Client: The target is the sulfur carrier protein ThiS from Planctomycetota: MPSLRINGTDHAFPGDTLPATVAELLNALEIDHATVVAEVDGQIVERTRFGETPIREGQSIELVRFVGGG

The starting antibody Fv, numbered sequentially along each chain, is: VH: EVQLQQSGAELVRPGASVKLSCTASGFTDTFFAIHWVKQRPEQGLEWIGRILLDLDIIEYDPSFQGKATITADTSSNTAYLELSSLTSEDTAVYYCTRYDTFGKSGFDYWGQGTSVTVSS VL: DIQMTQSPASLSASVGETVTITCRASGNVDNKLAWYQQKQGKSPQLLVYNADNLFDGVPSRFSGSGSGTQYSLKINSLQPEDFGSYYCQHYIPRNPRTFGGGTKLEVK

Structure prediction before any mutation:
């Protein structure tokens, strides 16, 4: 069963539910792309590249929300 | 069995704060979010906000920013709702509920509700 | 923010009648709409999700329909246990998940 480590916790994705890109992961989590910073295996992913950045099982992903307005 | 167990009723004074809890058990979902909903006496349902527990990502209805603070303790699968500067308008039943972030259903599990009464 | 206008606010009906409750959204909610039943003193219970999907265990006399900004809940052949309050709710991503104002369904 494919898994990802997201914000320090392992998450399993049964069947074909593994998102293919960072953008698809964020959409599935209902997160506004403009409100987060993403790192994949320690590399910062620019927001303009969320749609083209692939996700593979076993990767480590960090999602950090911007504190808006301040 | 999937359950959302909420903390007990609160009787509080105006100007004080209160912190409510909601503990999830039996969930095996990839992710889940805890949402908070307010219902004043004989009034409808108001969505307060949500937290993605494992990610500590929080969203609020703008009308509750500054009033409500949502936090979580992932190790105990517990979400918290803190209400500050309490007034009579905060007297309500507060529900926690689950919306499966990857799921196919709306809010399918609800806590039993916590009654908060703000009295002078 | 998307606001939900639910009508009617109250409705009287007899057992055996068919009733329809409507919700209008101020913007497209893309079928991300649920219906709930709430009995007095109890938590809300999910009836319909994604506009027209009946939640497991809900009797088939309940059905949802609609798209875009217009949605309906239909209850065929009312039973005594169907009286109570009903709420619609949208859950479009990245928006407050607002509820309709509710419909109180009372026995005539």
């Amino acid at each position: 069963m494919p898994s990802l480590r997201i914000n320090g916790t392992d998450h399993a994705f049964p069947g074909d539910t593994l998102p293919a890109t960072v953008a698809e992961l964020l959409n599935a989590l209902e997160i506004d792309h403009a409100t987060v910073v993403a790192e994949v295996d320690g590399q910062i992913v620019e927001r303009t590249r969320f749609g083209e950045t692939p996700i593979r099982e076993g990767q480590s992903i960090e999602l950090v929300r911007f504190v808006g307005g301040g | 069995e999937v359950q959302l167990q909420q903390s007990g009723a609160e009787l509080v004074r105006p100007g004080a704060s209160v912190k409510l809890s909601c503990t999830a058990s039996g969930f095996t979902d990839t992710f889940f979010a805890i949402h908070w909903v307010k219902q004043r006496p004989e009034q409808g349902l108001e969505w307060i906000g949500r937290i993605l527990l494992d990610l500590d990502i929080i969203e609020y209805d703008p009308s509750f920013q500054g009033k409500a603070t949502i936090t979580a303790d992932t190790s105990s699968n517990t979400a918290y709702l803190e209400l500050s500067s309490l007034t009579s308008e905060d007297t309500a039943v507060y529900y926690c509920t689950r919306y499966d972030t990857f799921g196919k259903s709306g809010f399918d599990y609800w806590g039993q509700g916590t009654s908060v009464t703000v009295s002078s | 923010d998307i606001q939900m206008t639910q009508s009617p606010a109250s409705l009287s009906a007899s057992v055996g009648e068919t009733v329809t409750i409507t919700c209008r959204a101020s913007g497209n909610v893309d079928n991300k709409l649920a219906w709930y039943q709430q009995k007095q003193g109890k938590s809300p219970q999910l009836l319909v999700y994604n506009a027209d999907n009946l939640f497991d265990g809900v009797p088939s006399r309940f059905s949802g329909s609609g798209s875009g900004t217009q949605y309906s809940l239909k209850i065929n052949s009312l039973q005594p246990e169907d009286f109570g309050s009903y709420y619609c709710q949208h859950y479009i991503p990245r928006n407050p998940r607002t509820f309709g104002g509710g419909t109180k369904l009372e026995v005539k």

Consultant: Every structure and every effect on binding here comes from computation, with nothing measured.

Client: Could heavy-chain Thr30Ile together with light-chain Pro93Leu boost binding to the target?

Consultant: No, the pair likely reduces binding. It puts larger hydrophobic side chains into CDR-H1 and CDR-L3, but neither the starting design nor this mutant is placed reliably on the target, so contacts cannot explain the result. The starting design remains the running best.

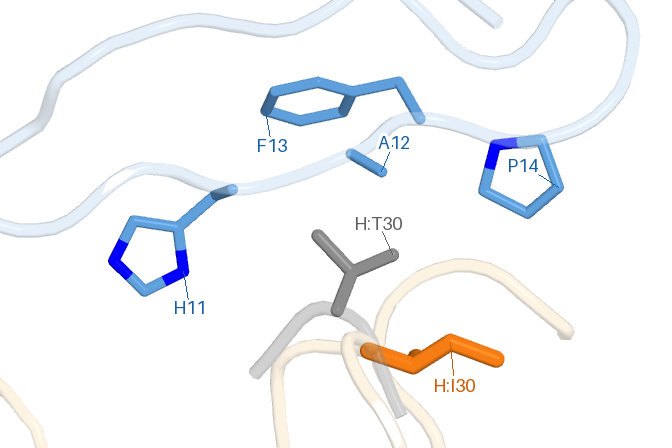
Heavy-chain Thr30Ile near target His11, Ala12, Phe13 and Pro14, with the old side chain gray, the new one orange and target residues blue. Only one of the repeated predictions is pictured each time, with dashes for its possible hydrogen bonds; some don't hold up in repeat predictions, and the text doesn't count them.

Client: Could heavy-chain Gly103Leu cost the binder some of its grip?

Consultant: No, the predicted grip tightens, and this mutant becomes the running best. The earlier pose was too uncertain to assign contacts, and Leu103 itself makes no consistent contact with the target. Replacing a flexible glycine may restrict the shapes CDR-H3 can adopt, though that is only an inference.

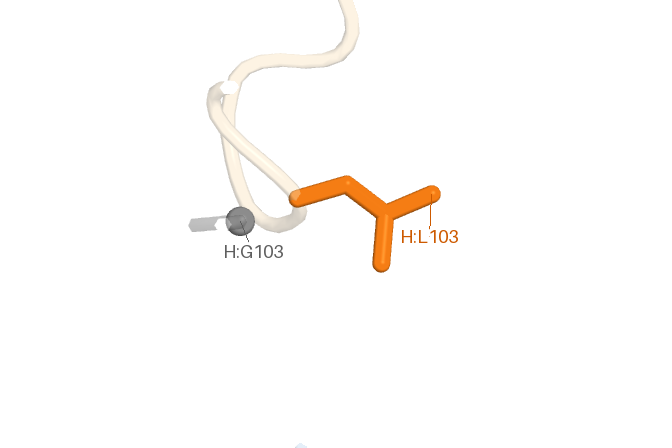
Heavy-chain Gly103Leu, with no target residue near enough to be drawn.

Client: A quick check on light-chain Arg97Gly: gain, loss, or wash?

Consultant: A predicted loss, so Arg97 stays. This CDR-L3 arginine only grazes target Glu30, and with glycine the pose becomes uncertain. Losing a positive charge near that acid could matter, as could loosening the loop, but so light a contact settles little.

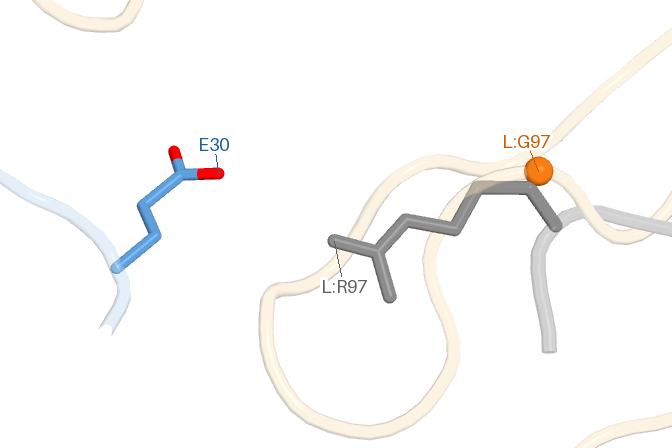
Light-chain Arg97Gly beside target Glu30.

Client: Does heavy-chain Thr101Leu undermine what the running best already does well?

Consultant: No, it builds on it with a large predicted gain and becomes the running best. In CDR-H3, threonine only brushes target Ala28 and Leu29, whereas leucine rests against target Leu29 and Glu30. The longer side chain probably fills that space better. Meanwhile, light-chain Arg97 gains a salt bridge to target Glu30, and light-chain Arg94 loses one to target Asp32.

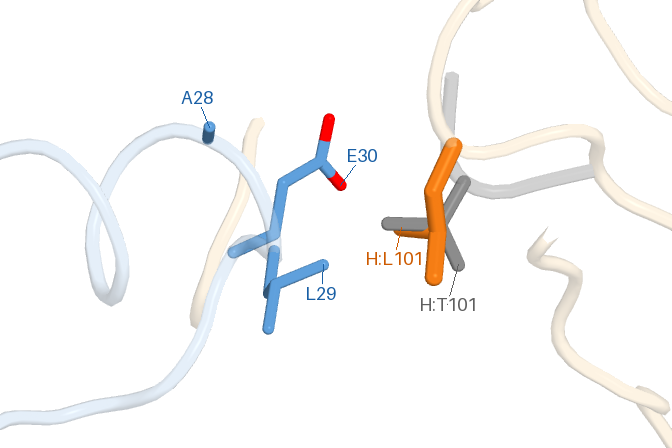
Heavy-chain Thr101Leu with target Ala28, Leu29 and Glu30.

Client: Is binding preserved, improved, or reduced after heavy-chain Phe31Leu plus Asp54Leu?

Consultant: Reduced in the prediction, so the pair is dropped. In CDR-H1, Leu31 keeps the phenylalanine's contacts with target His11 and Leu29. In CDR-H2, Asp54 sits against target His11, while Leu54 merely skims target Ile6, Asn7, His11, Leu29 and Leu63. I suspect the loss of a small polar partner for the histidine, but the mutations are not tested separately.

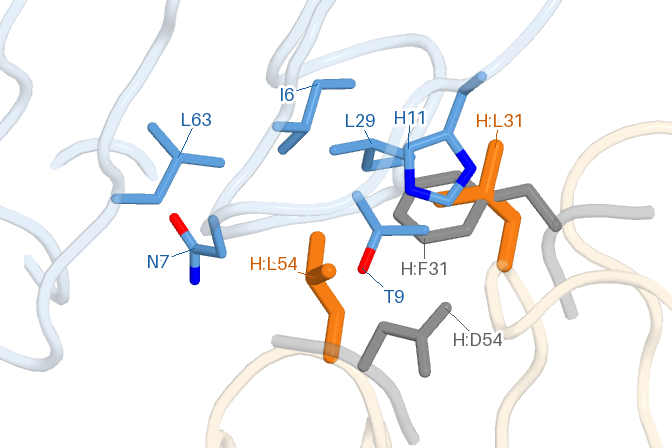
Heavy-chain Phe31Leu and Asp54Leu with target Ile6, Asn7, Thr9, His11, Leu29 and Leu63.

Client: Could heavy-chain Leu55Tyr strengthen binding?

Consultant: No, it likely weakens it, and Leu55 stays. This CDR-H2 leucine nestles against target Ile6 and Asn7. Tyrosine keeps those contacts, reaches target His11 and Leu29, and adds a hydrogen bond to His11 and a backbone hydrogen bond with Asn7. The extra contacts do not explain the decline; perhaps the bulky ring is awkward to accommodate.

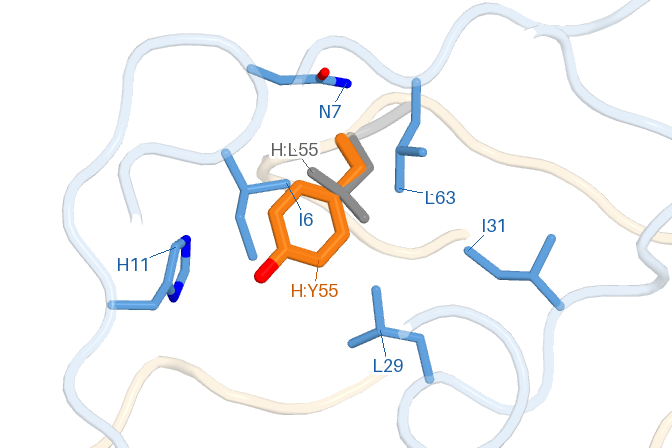
Heavy-chain Leu55Tyr among target Ile6, Asn7, His11, Leu29, Ile31 and Leu63.

Client: Could heavy-chain Arg50Ala with Leu101His loosen the hold on the target?

Consultant: No, the modelled hold stays about as before, and the running best is unchanged. Alanine gives up the hydrogen bond from Arg50, in CDR-H2, to the backbone of target Glu30. His101 still lies against target Glu30 and hydrogen-bonds to the backbone of target Leu29.

The pose also shifts. Heavy-chain Phe31 and Asp54 leave target His11, heavy-chain Leu55 moves from target Ile6 to Leu63 and Val64, and heavy-chain Asp56 meets target Arg65. The new contacts may offset the lost ones.

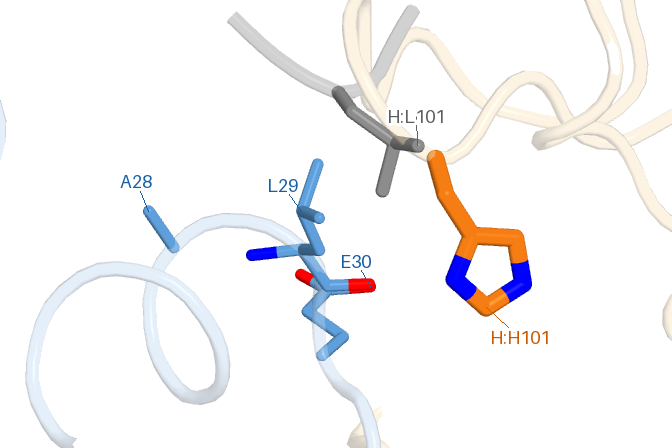
Heavy-chain Leu101His with target Ala28, Leu29 and Glu30.

Client: What about heavy-chain Tyr99Arg: gain, loss, or wash?

Consultant: A large predicted loss, so Tyr99 stays. This CDR-H3 tyrosine both leans on target Glu30 and hydrogen-bonds to it. Arginine keeps contact and forms a salt bridge, yet evidently cannot replace it. The rigid ring and its hydroxyl may fit in a way that a flexible charged side chain cannot.

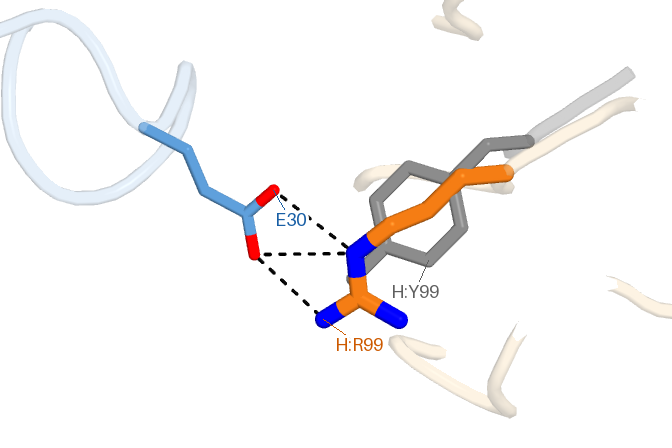
Heavy-chain Tyr99Arg facing target Glu30.

Client: Does heavy-chain Tyr99Asp undermine the running best?

Consultant: Yes, predicted binding falls sharply, and the mutation is discarded. The tyrosine's packing and hydrogen bond give way to a negative charge near target Glu30, which should repel it. Heavy-chain Leu101 also loses contact with that glutamate. Light-chain Arg94 gains a backbone hydrogen bond with target Glu30 and a salt bridge to target Asp32, without rescuing the mutant. Since both charges fare badly at position 99, the tyrosine itself seems important.

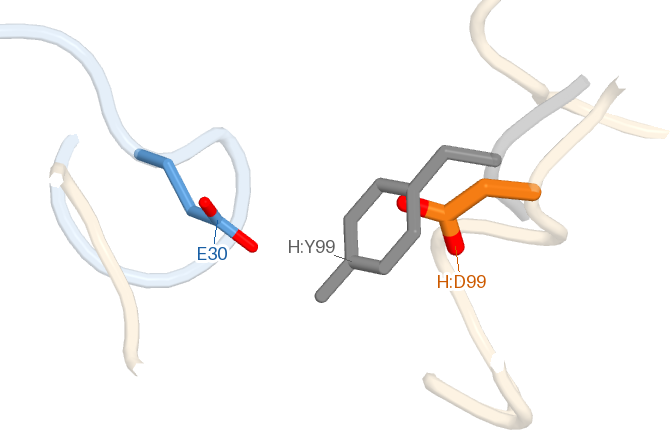
Heavy-chain Tyr99Asp facing target Glu30.

Client: Does heavy-chain Asp56Gly leave binding preserved, improved, or reduced?

Consultant: Preserved, as computed, so the running best stands. Asp56 in CDR-H2 has only a glancing contact with target Arg65, and glycine has no lasting contact at all. Despite their opposite charges, the aspartate and arginine appear to contribute little in this pose.

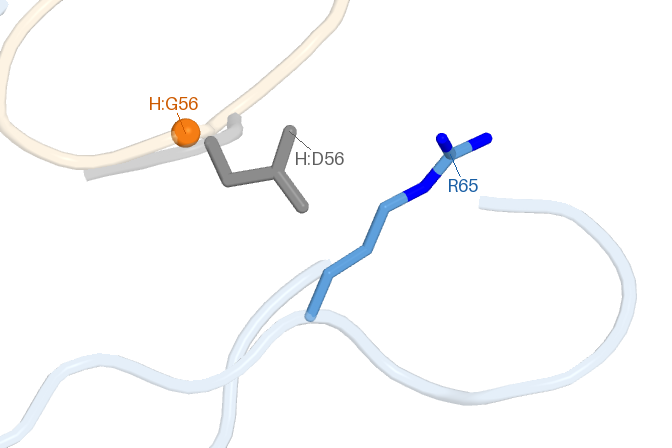
Heavy-chain Asp56Gly near target Arg65.

Client: Could heavy-chain Arg50Trp raise affinity?

Consultant: No, affinity likely stays level, and Arg50 is retained. Tryptophan loses the hydrogen bond to the backbone of target Glu30 and only brushes that residue and target Leu29. Elsewhere, heavy-chain Thr30 gains a hydrogen bond to the backbone of target Ala12, while heavy-chain Leu52 and Ile57 meet target Leu29 and Val36, respectively. As in the alanine mutant, the arginine's bond looks replaceable when other contacts form.

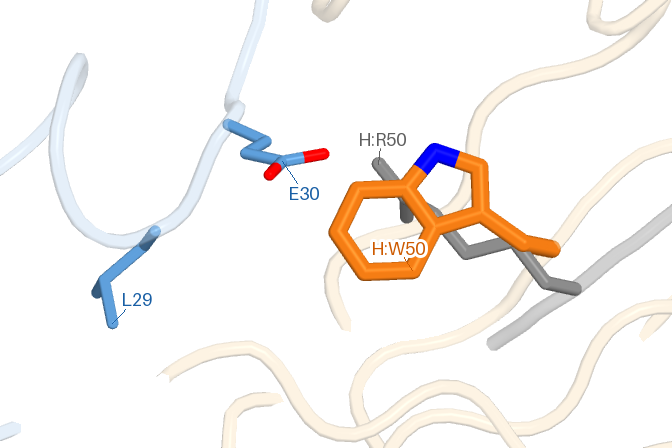
Heavy-chain Arg50Trp with target Leu29 and Glu30.

Client: Could heavy-chain Lys104Pro plus light-chain Arg94Asn cost some grip?

Consultant: Yes, the predicted grip loosens greatly, and neither is kept. Lys104 in CDR-H3 makes a salt bridge to target Glu30 and a hydrogen bond to the backbone of target Ala28; proline makes neither. Arg94 in CDR-L3 lies along target Ile31 and Asp32, while the shorter asparagine only grazes them and Glu30.

Heavy-chain Tyr99 also loses its hold on target Glu30, and heavy-chain Phe102 leaves target Pro14. That suggests proline disturbs the whole loop, although the light-chain mutation may share the blame.

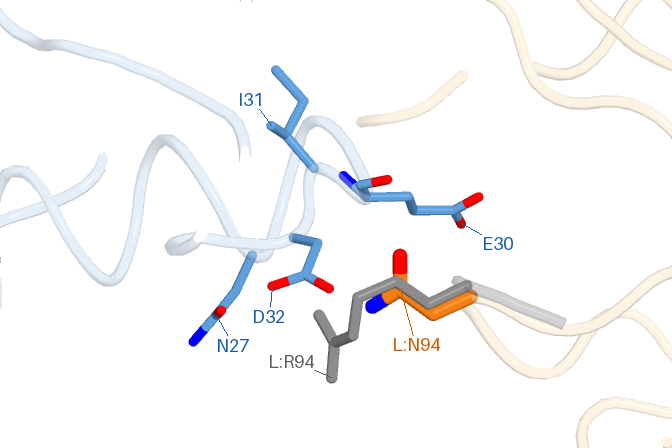
Light-chain Arg94Asn with target Asn27, Glu30, Ile31 and Asp32.

Client: Light-chain Arg94Ile with Arg97Asn: gain, loss, or wash?

Consultant: A predicted wash, leaving the running best in place. Ile94 keeps the arginine's contacts with target Ile31 and Asp32 and adds Glu30, while Asn97 gives up the salt bridge to target Glu30. Either better packing offsets that loss or neither change matters much. Both CDR-L3 charges appear dispensable in this combination.

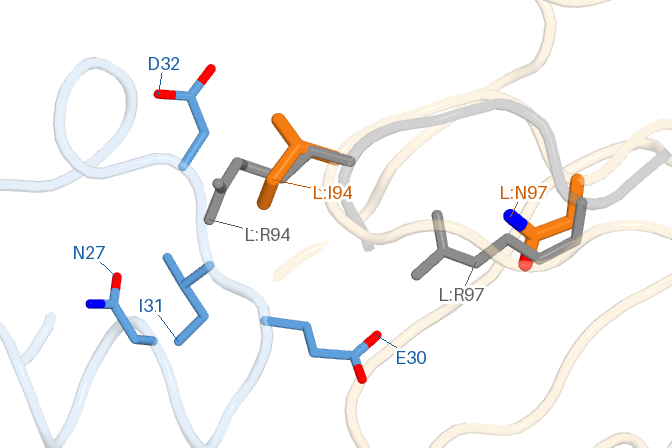
Light-chain Arg94Ile and Arg97Asn with target Asn27, Glu30, Ile31 and Asp32.

Client: Does heavy-chain Phe31Leu with light-chain Arg94His undermine the running best?

Consultant: No, the pair improves predicted binding and becomes the running best. Leu31 again preserves the contacts with target His11 and Leu29. His94 lies against target Glu30 as well as Ile31 and Asp32, and heavy-chain Thr30 gains contact with target Pro14. A compact ring may suit that stretch better than arginine, but neither mutation can be credited alone. The result does add to the suspicion that Asp54Leu caused the earlier decline alongside Phe31Leu.

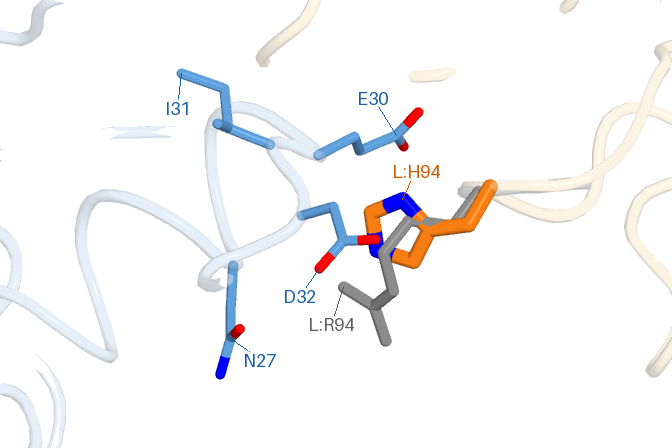
Light-chain Arg94His with target Asn27, Glu30, Ile31 and Asp32.

Client: Is binding preserved, improved, or reduced following heavy-chain Leu52Asn?

Consultant: Reduced, by prediction, so Leu52 stays. This CDR-H2 leucine makes a hydrophobic contact with target Ile31, which asparagine exchanges for a hydrogen bond to the backbone of target Leu29. Heavy-chain Leu55 picks up target Leu29, but heavy-chain Thr30 loses target Pro14. The new bond probably does not repay the lost nonpolar packing.

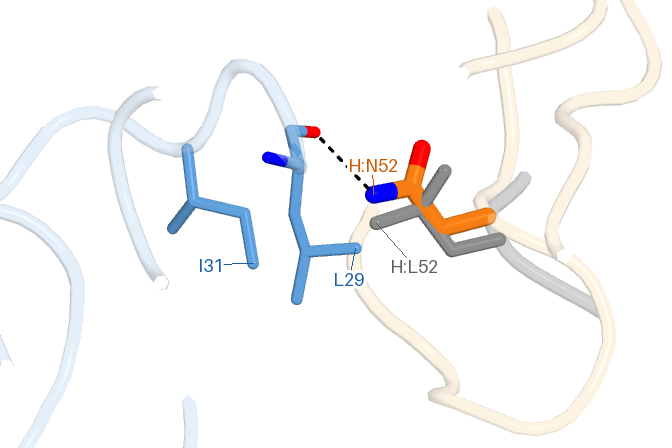
Heavy-chain Leu52Asn with target Leu29 and Ile31.

Client: Could heavy-chain Leu55Tyr together with Phe102Ile boost binding?

Consultant: No, they likely reduce it, and both are dropped. Tyr55 still meets target Ile6 and Asn7 but lacks the backbone hydrogen bond that Leu55 now makes with Asn7. In CDR-H3, Ile102 keeps the phenylalanine's contacts with target Phe13 and Pro14. Heavy-chain Leu31 gains target Phe13, while heavy-chain Thr30 and Asp54 lose target Pro14 and His11, respectively. Tyr55 has already fared worse alone, so it is a plausible cause, and the effect of Ile102 remains unknown.

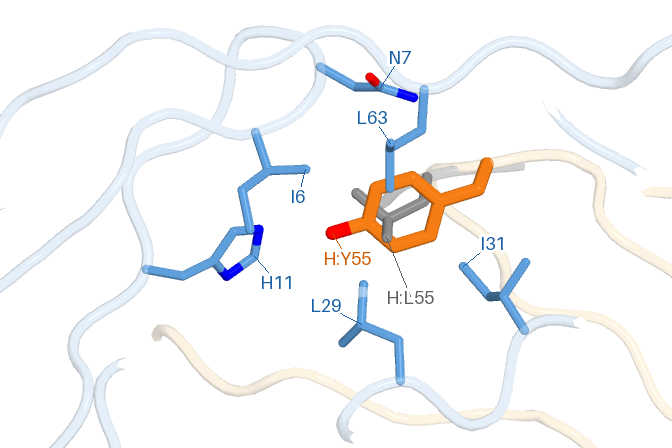
Heavy-chain Leu55Tyr among target Ile6, Asn7, His11, Leu29, Ile31 and Leu63.

Client: Which design is best overall?

Consultant: The one carrying heavy-chain Phe31Leu, Thr101Leu and Gly103Leu with light-chain Arg94His. Its predicted binding is far better than the starting design's, and its interface is modelled with confidence: VH: EVQLQQSGAELVRPGASVKLSCTASGFTDTLFAIHWVKQRPEQGLEWIGRILLDLDIIEYDPSFQGKATITADTSSNTAYLELSSLTSEDTAVYYCTRYDLFLKSGFDYWGQGTSVTVSS VL: DIQMTQSPASLSASVGETVTITCRASGNVDNKLAWYQQKQGKSPQLLVYNADNLFDGVPSRFSGSGSGTQYSLKINSLQPEDFGSYYCQHYIPHNPRTFGGGTKLEVK

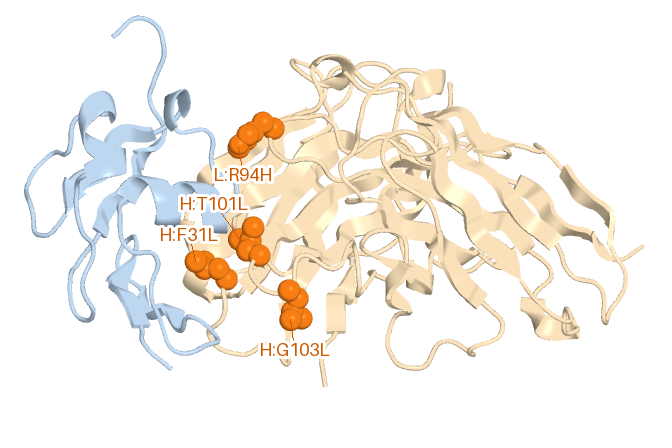
The final complex, with the target pale blue, the binder pale orange and side chains that differ from the start as orange spheres.

Client: What does this target want from a binder?

Consultant: The predictions favor a close fit around target Glu30 and its neighbors. Heavy-chain Tyr99 supplies a ring and a hydrogen bond to that glutamate, and heavy-chain Leu101 covers it and target Leu29. Heavy-chain Lys104 supplies a salt bridge, though its value is never isolated. Light-chain Pro93 also touches target Glu30, and light-chain His94 spans target Glu30 to Asp32. Leucine is favored over glycine at heavy-chain 103, apparently indirectly.

Around this center, the predictions favor mostly hydrophobic side chains. On the heavy chain, Leu52 and Ile57 meet target Ile31, Leu55 meets target Ile6 and Asn7, Leu31 meets target His11 and Leu29, and Phe102 meets target Phe13 and Pro14. Smaller polar residues complete the surface, with heavy-chain Asp54 at target His11 and heavy-chain Thr30 at target Pro14. Heavy-chain positions 50 and 56 look more tolerant.

The predictions argue against either charge at heavy-chain 99, tyrosine at heavy-chain 55, asparagine at heavy-chain 52 and glycine at light-chain 97. Leucine at heavy-chain 54 and proline at heavy-chain 104 are suspect, though seen only in pairs. Against this target, an added hydrogen bond or salt bridge is no assurance of better predicted binding when it displaces a side chain that already fits.